Researcher: The target is a DksA C4-type domain-containing protein from an unclassified Chloroflexota bacterium.

Target sequence: MDKAQLEALQKFLLIEQTQVMAELEQAERDSRENAEDQTAEGAWDSDAAGDISEEERILVERSHLVAHLKEINEALARIEQGTYGFSLVSGKPIPLERLEALPWATCLVGEQENR

The starting design is an 82-residue minibinder: SSRIKELIEMIRKNPPSEIVLELKSRGSNEDYDGNELYTAVRQMKRLLKELGSGKSSLSESTKEENRKRLDKLAKIVLDVLQ

This is the structural model for those sequences.
């Protein structure tokens, strides 16, 4: 992987980091607002089952966003350390096509499942 | 293909977490990493929004790169449905 390719992947990671952080902040605001609605008298008059489903969706999205942010930060750290592009499972080079689609990838296809 | 078009429509209309749940309910590969599927779907949704903005601020080379990335991601996601 040449320097220009590495720089492009780093830019991708930085853009994604910014967007994930913004979405995580929005998810946290939505969770706080939903919890406040559940404690207000108005929330008692609403469809409580619908409010619970919305809270569950917010929590699931937040969980995914938190995990994704961690992957991005770790990929950026590997770029800084000079270890980016190698599988954390096998040490083999990760194919460039895989990194171009998923720059946060840590392993080759087939290495991810219950390793 | 028609599978890619169907996936794109699903992604346009629904949050990524709902798409992941739908794809896992249809797919035979239960051990597929749900977080990788989520992040792939999330990236597809963002690229579709950027390409659909219609603004001239994106260069043609950037639009082409986004289309290529979108195609690669769609193939990753559809592999779950095998």
């Amino acid at each position: 992987m040449d320097k220009a390719q590495l720089e492009a992947l780093q830019k991708f990671l930085l853009i994604e980091q910014t967007q994930v952080m913004a979405e995580l902040e929005q998810a946290e605001r939505d969770s706080r607002e939903n919890a406040e609605d559940q404690t207000a008298e108005g929330a008692w008059d609403s469809d409580a089952a619908g409010d619970i489903s919305e809270e569950e969706r917010i929590l699931v999205e937040r969980s995914h966003l938190v995990a994704h942010l961690k992957e991005i930060n770790e990929a950026l750290a590997r770029i800084e350390q000079g270890t980016y592009g190698f599988s954390l499972v096998s040490g083999k080079p990760i194919p460039l096509e895989r990194l171009e689609a998923l720059p946060w990838a840590t392993c080759l296809v087939g290495e991810q499942e219950n390793r | 293909s028609s599978r890619i078009k169907e996936l794109i429509e699903m992604i346009r209309k629904n949050p990524p977490s709902e798409i992941v749940l739908e794809l896992k309910s249809r797919g035979s590969n239960e051990d597929y990493d749900g977080n990788e599927l989520y992040t792939a779907v999330r990236q597809m949704k963002r690229l579709l929004k950027e390409l659909g903005s219609g603004k001239s601020s994106l260069s043609e080379s950037t639009k082409e790169e986004n289309r290529k990335r979108l195609d690669k991601l769609a193939k990753i996601v559809l592999d779950v449905l095998q």

How does it sit?

Modeller: All structures and outcomes here are computed predictions, untested by experiment. The binder's third helix lies across the target's His64, His68 and Trp104, with binder Arg42 and Arg46 forming salt bridges to target Glu16. From the second helix, Ser17 and Glu18 meet target Glu61 and Arg57. The fourth helix covers target Glu100 to Leu102. The best design so far serves as the template for each mutant.

Researcher: Does the mutant with glycine in place of Tyr32 bind less well than the template?

Modeller: No, it is predicted to bind just as well. This loop tyrosine only grazes target Glu113, and glycine only grazes target Gln112, so there seems little to lose. The template stays.

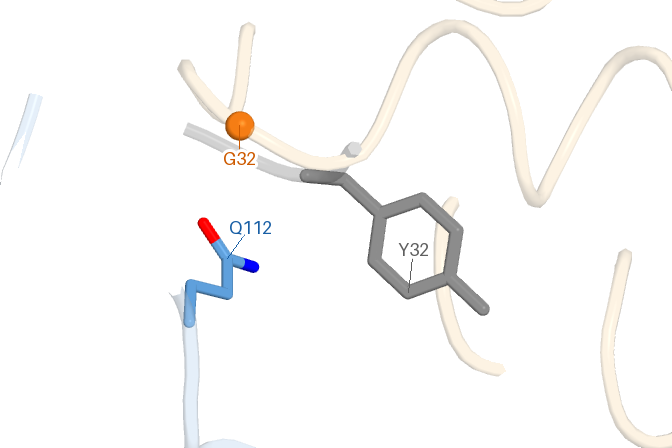
Glycine in place of Tyr32 near target Gln112, with the old binder overlaid on the new pose; old side chains are gray, new ones orange and target residues blue. Each close-up shows one of several predicted models, with close polar atoms joined by dashes; the text follows the consensus of the predictions, so the two can differ.

Researcher: With histidine in place of Tyr38, does the binder become less sticky?

Modeller: Yes, less sticky in the prediction. On the third helix, tyrosine hydrogen-bonds to target Glu61 and rests against it and His64. Histidine keeps only His64, perhaps because it is too short to span both. Binder Thr39 and Arg69 also lose hydrogen bonds to the target.

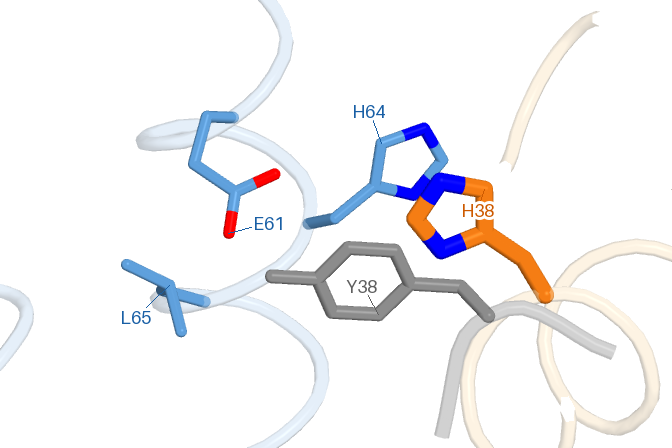
Histidine in place of Tyr38, with target Glu61, His64 and Leu65.

Researcher: Would tyrosine in place of Ser17, together with alanine in place of Arg42, make the binder better?

Modeller: Probably not; predicted binding is far worse, and the complex has no reliable arrangement. In the template, Ser17 hydrogen-bonds to target Glu61, and Arg42 pairs with target Glu16 and Glu23. Alanine cannot form those salt bridges, and tyrosine may crowd the serine's site, but either change could be responsible.

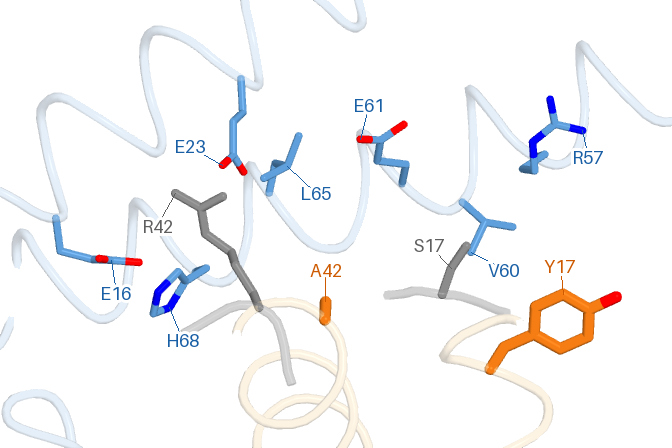
Tyrosine in place of Ser17 and alanine in place of Arg42, with target Glu16, Glu23 and Glu61.

Researcher: Is the mutant with tyrosine in place of Thr39 a stronger binder?

Modeller: No, it is predicted to be weaker. This third-helix threonine nestles against target His68 and Trp104, hydrogen-bonding to the latter. Tyrosine reaches the backbone of target His64 and His68 but abandons Trp104, while binder Leu73 loses target Leu102. The site seems to suit a compact side chain.

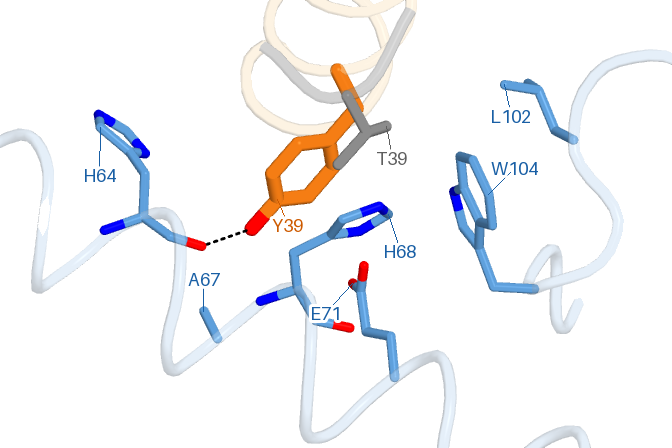
Tyrosine in place of Thr39, with target His64, His68 and Trp104.

Researcher: Should I prioritize phenylalanine in place of Pro16?

Modeller: No, predicted binding falls. Proline, at the start of the second helix, just brushes target Glu61, and phenylalanine finds no lasting partner. Binder Tyr38 loses its hold on Glu61, and Asn35 its bond to target His64. Proline's rigidity may help position the binder here.

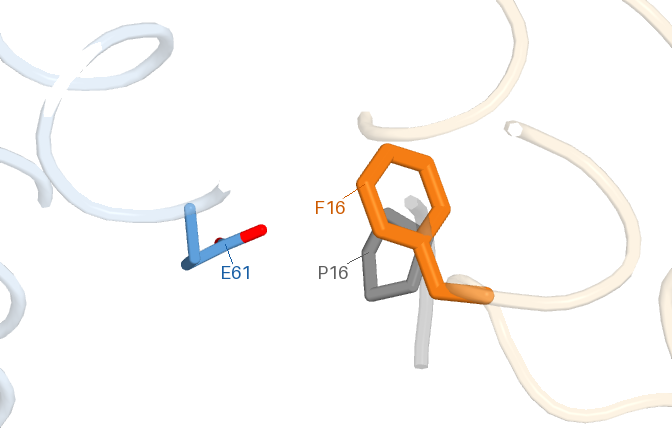
Phenylalanine in place of Pro16, with target Glu61.

Researcher: Does the mutant with threonine in place of Lys72 bind less well?

Modeller: No, it is predicted to bind better, and becomes the template. This fourth-helix position trades a salt bridge with target Glu100 for a hydrogen bond to Glu97 and contact with Ala101. A short side chain fitting closely may be worth more than a flexible charge pair, even though binder Arg69 loses target Phe12.

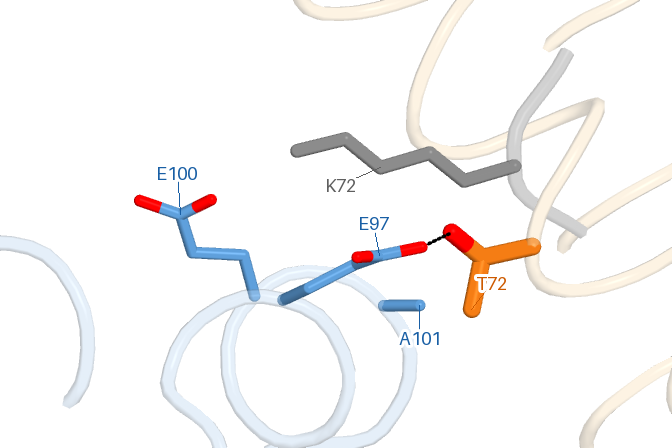
Threonine in place of Lys72, with target Glu97, Glu100 and Ala101.

Researcher: With tryptophan in place of Tyr38, does the binder become less sticky?

Modeller: No, it looks equally sticky in the prediction. Both rings hydrogen-bond to target Glu61 and lie against His64 and Leu65. Tryptophan adds target His68 but no longer leans on Glu61, apparently an even exchange. The template keeps tyrosine.

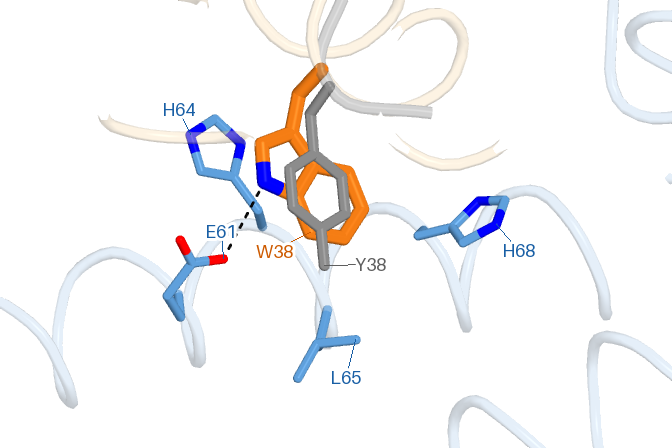
Tryptophan in place of Tyr38, with target Glu61, His64, Leu65 and His68.

Researcher: Would threonine in place of Asp33, with leucine in place of Asn35, make the binder better?

Modeller: Probably, yes; predicted binding improves, and both changes enter the template. In the loop, Asp33 sits near the like charge of target Glu71, whereas neutral threonine touches target Gln112. On the third helix, leucine gives up asparagine's hydrogen bonds to target His64 and Glu71 and lies against Ala67, His68 and Glu71. Binder Asp31 and Tyr32 now reach target Gly110 and Val109. Less repulsion and more nonpolar contact could both help, but the credit cannot be divided.

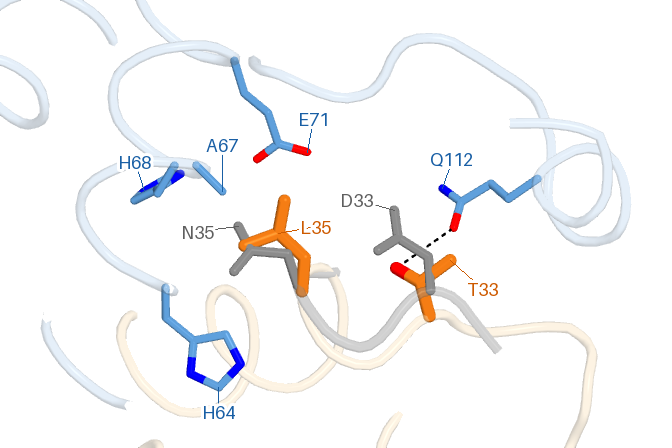
Threonine in place of Asp33 and leucine in place of Asn35, with target Ala67, His68, Glu71 and Gln112.

Researcher: On this template, is the mutant with glycine in place of Tyr32 a stronger binder?

Modeller: No, it is predicted to be weaker. The tyrosine now rests against target Val109, which glycine cannot do, and binder Asp31 and Thr33 lose their contacts too. The ring seems to matter once the loop lies against the target.

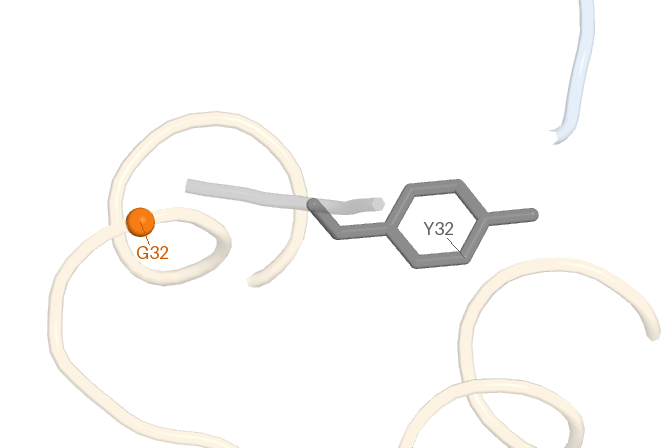
Glycine in place of Tyr32, with the old binder overlaid on the new pose.

Researcher: Should I prioritize serine in place of Tyr38 with tryptophan in place of Thr39?

Modeller: No, predicted binding falls sharply. Serine hydrogen-bonds to target His64 and His68 but loses Glu61 and Leu65. Tryptophan touches a broad patch, including target Glu16, Ile72 and Trp104, yet lacks threonine's hydrogen bond to Trp104. Binder Ser17 also loses hydrogen bonds. Moving the bulk along the helix may unseat the binder, though neither change is isolated.

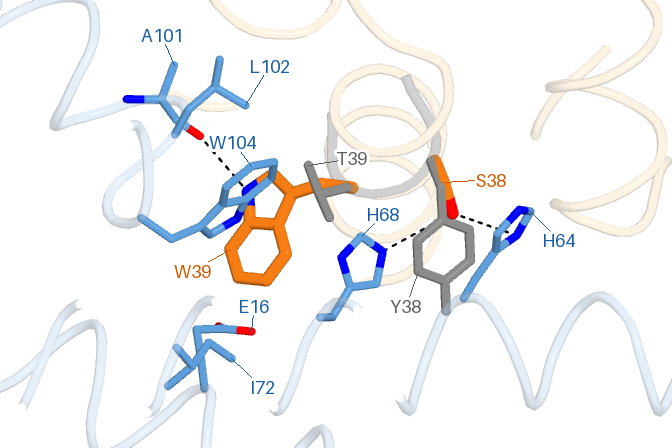
Serine in place of Tyr38 and tryptophan in place of Thr39, with target His64, His68 and Trp104.

Researcher: Does the mutant with phenylalanine in place of Gly27 bind less well?

Modeller: Yes, less well in the prediction. Neither residue at this loop position holds the target, but binder Asp31 and Thr33 lose target Gly110 and Gln112. Glycine may allow a backbone turn that places the loop.

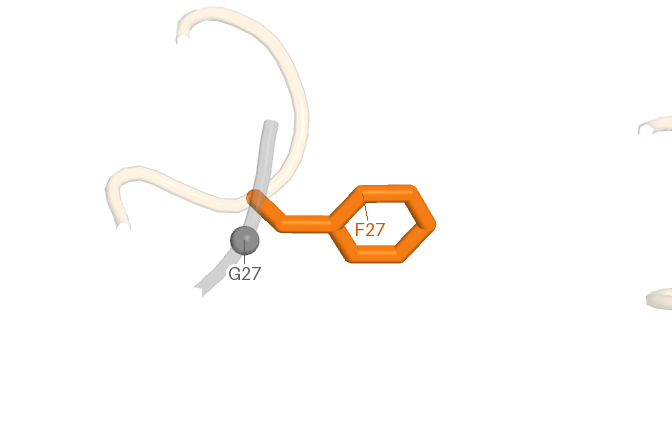
Phenylalanine in place of Gly27.

Researcher: With tyrosine in place of Glu36, does the binder become less sticky?

Modeller: Yes, it is predicted to be less sticky. This third-helix glutamate forms a salt bridge with target Arg98, touches Leu102 and hydrogen-bonds to Gln112. Tyrosine still meets Arg98 and Gln112 but lacks the complementary charge, which probably matters. Binder residues 31 to 33 also lose their contacts.

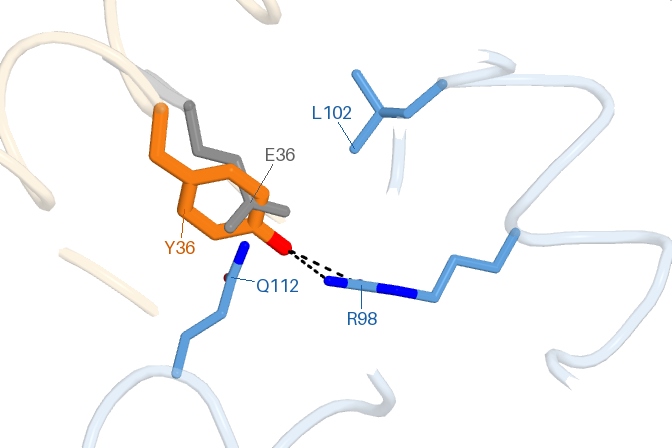
Tyrosine in place of Glu36, with target Arg98, Leu102 and Gln112.

Researcher: Would asparagine in place of Arg69 make the binder better?

Modeller: Probably not; predicted binding is worse. On the fourth helix, both residues hydrogen-bond to the backbone of target Glu100 and touch Ala101, so direct contacts don't explain it. Binder Glu65 ends up near Glu100, a repulsion that arginine's charge might have offset, and the binder's loop contacts disappear.

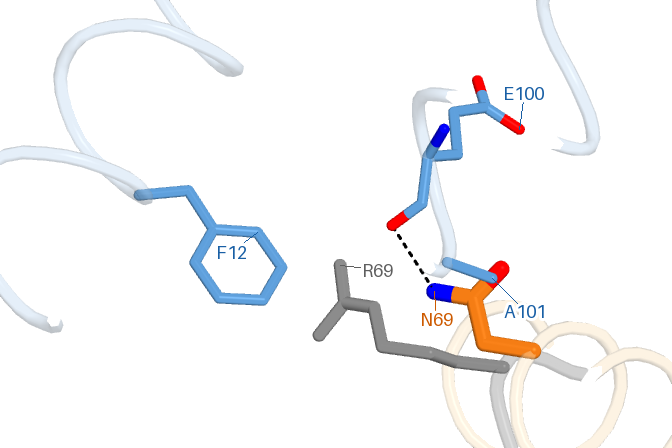
Asparagine in place of Arg69, with target Phe12, Glu100 and Ala101.

Researcher: With the current template, is the mutant with tryptophan in place of Tyr38 a stronger binder?

Modeller: Yes, it is predicted to be stronger, and becomes the template. As before, it keeps the hydrogen bond to target Glu61 and spreads across His64, Leu65 and His68, while binder Leu35 now lets go of His68. Its own contacts don't explain the different outcome; the changes at binder positions 33 and 35 may provide a better setting for the larger ring.

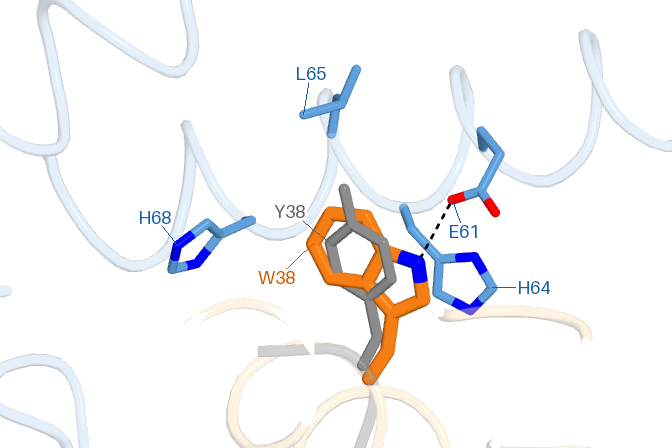
Tryptophan in place of Tyr38, with target Glu61, His64, Leu65 and His68.

Researcher: Should I prioritize glycine in place of Asp31?

Modeller: No, predicted binding falls. This loop aspartate lies against target Val109 and Gly110. Glycine swaps that for a backbone hydrogen bond to target Asn114, and binder Glu18 loses its salt bridge with target Arg57. The side chain probably helps seat the loop.

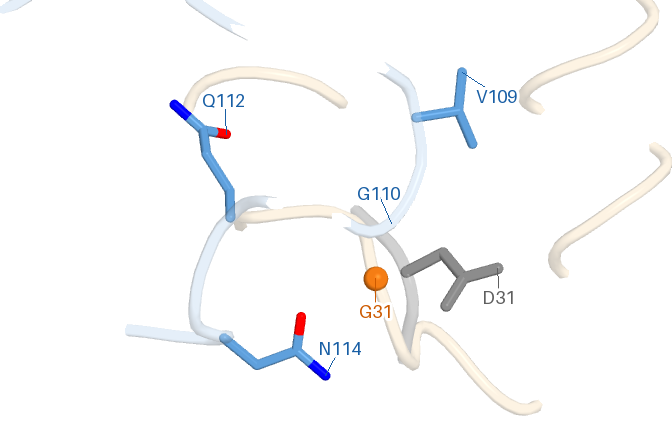
Glycine in place of Asp31, with target Val109, Gly110 and Asn114.

Researcher: Does the mutant with lysine in place of Pro15 and alanine in place of Asn29 bind less well?

Modeller: Yes, less well in the prediction. Both are loop positions. Proline skims target Arg57 and Glu61, whereas lysine brings a like charge near Arg57, which loses its salt bridge with binder Glu18. Position 29 has no stable partner either way. Repulsion is plausible, but an effect of the alanine cannot be excluded.

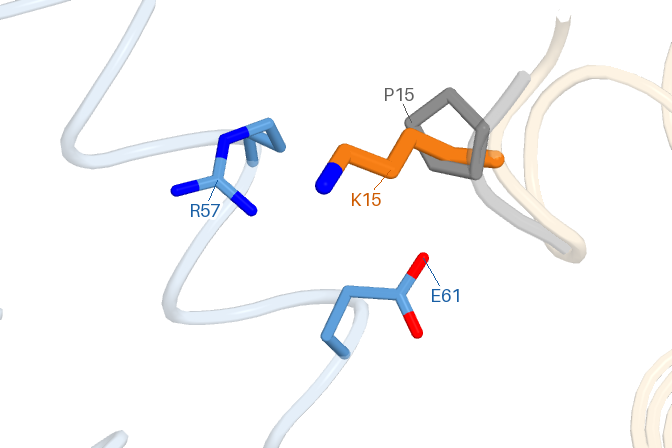
Lysine in place of Pro15, with target Arg57 and Glu61.

Researcher: With glycine in place of Tyr32 on this template, does the binder become less sticky?

Modeller: Yes, it is predicted to be less sticky. Glycine merely brushes target Gln112, the ring's contact with Val109 is gone, and binder Asp31 loses target Val109 and Gly110. Again, tyrosine appears to support its neighbour.

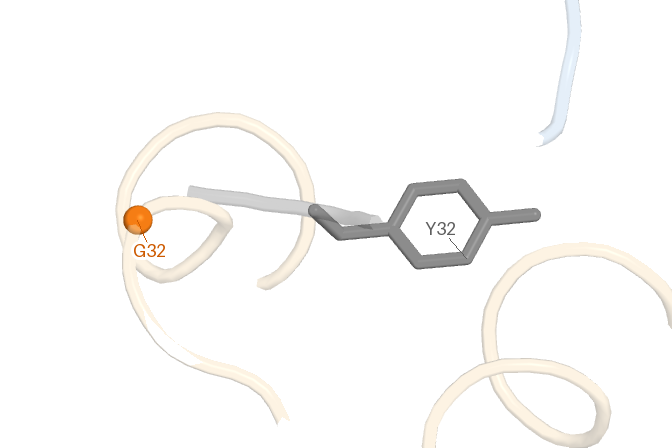
Glycine in place of Tyr32, with the old binder overlaid on the new pose.

Researcher: Which design comes out best?

Modeller: The one with threonine in place of Asp33, leucine in place of Asn35, tryptophan in place of Tyr38 and threonine in place of Lys72. It is predicted to bind far better than the starting design, with a confidently modelled interface.

Final sequence: SSRIKELIEMIRKNPPSEIVLELKSRGSNEDYTGLELWTAVRQMKRLLKELGSGKSSLSESTKEENRKRLDTLAKIVLDVLQ

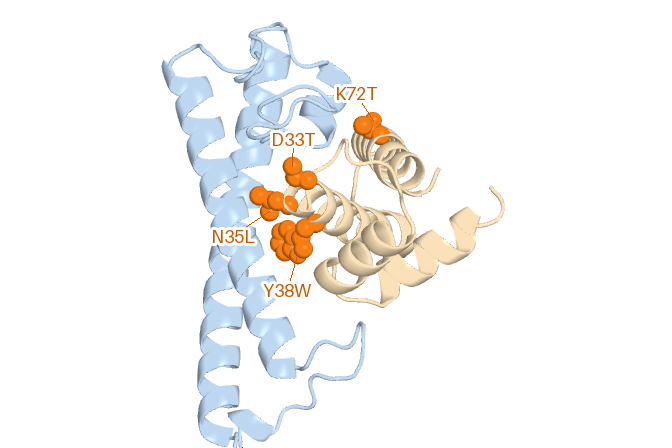
The final complex, with the target pale blue, the binder pale orange and side chains that differ from the start as orange spheres.

Researcher: What does this target want from a binder?

Modeller: The predictions favor a third helix with a large, hydrogen-bonding aromatic at 38 for target Glu61, His64 and His68, beside a compact threonine at 39 for target Trp104. They favor leucine at 35 and neutral threonine at 33, supported only as a pair.

Charges should complement the target: binder Arg42 and Arg46 face Glu16, Glu36 faces Arg98, and Glu18 faces Arg57. Binder Ser17 hydrogen-bonds to target Glu61. The fourth helix suits threonine at 72, arginine at 69 and leucine at 73 around target Ala101, while binder Asp31 and Tyr32 hold the loop against target Val109.

The predictions argue against small residues at 38, bulky ones at 39, replacing binder Pro16 or Gly27 with phenylalanine, and probably like charges near target Arg57 or Glu71. They also suggest revisiting a neutral change once its neighbours have changed.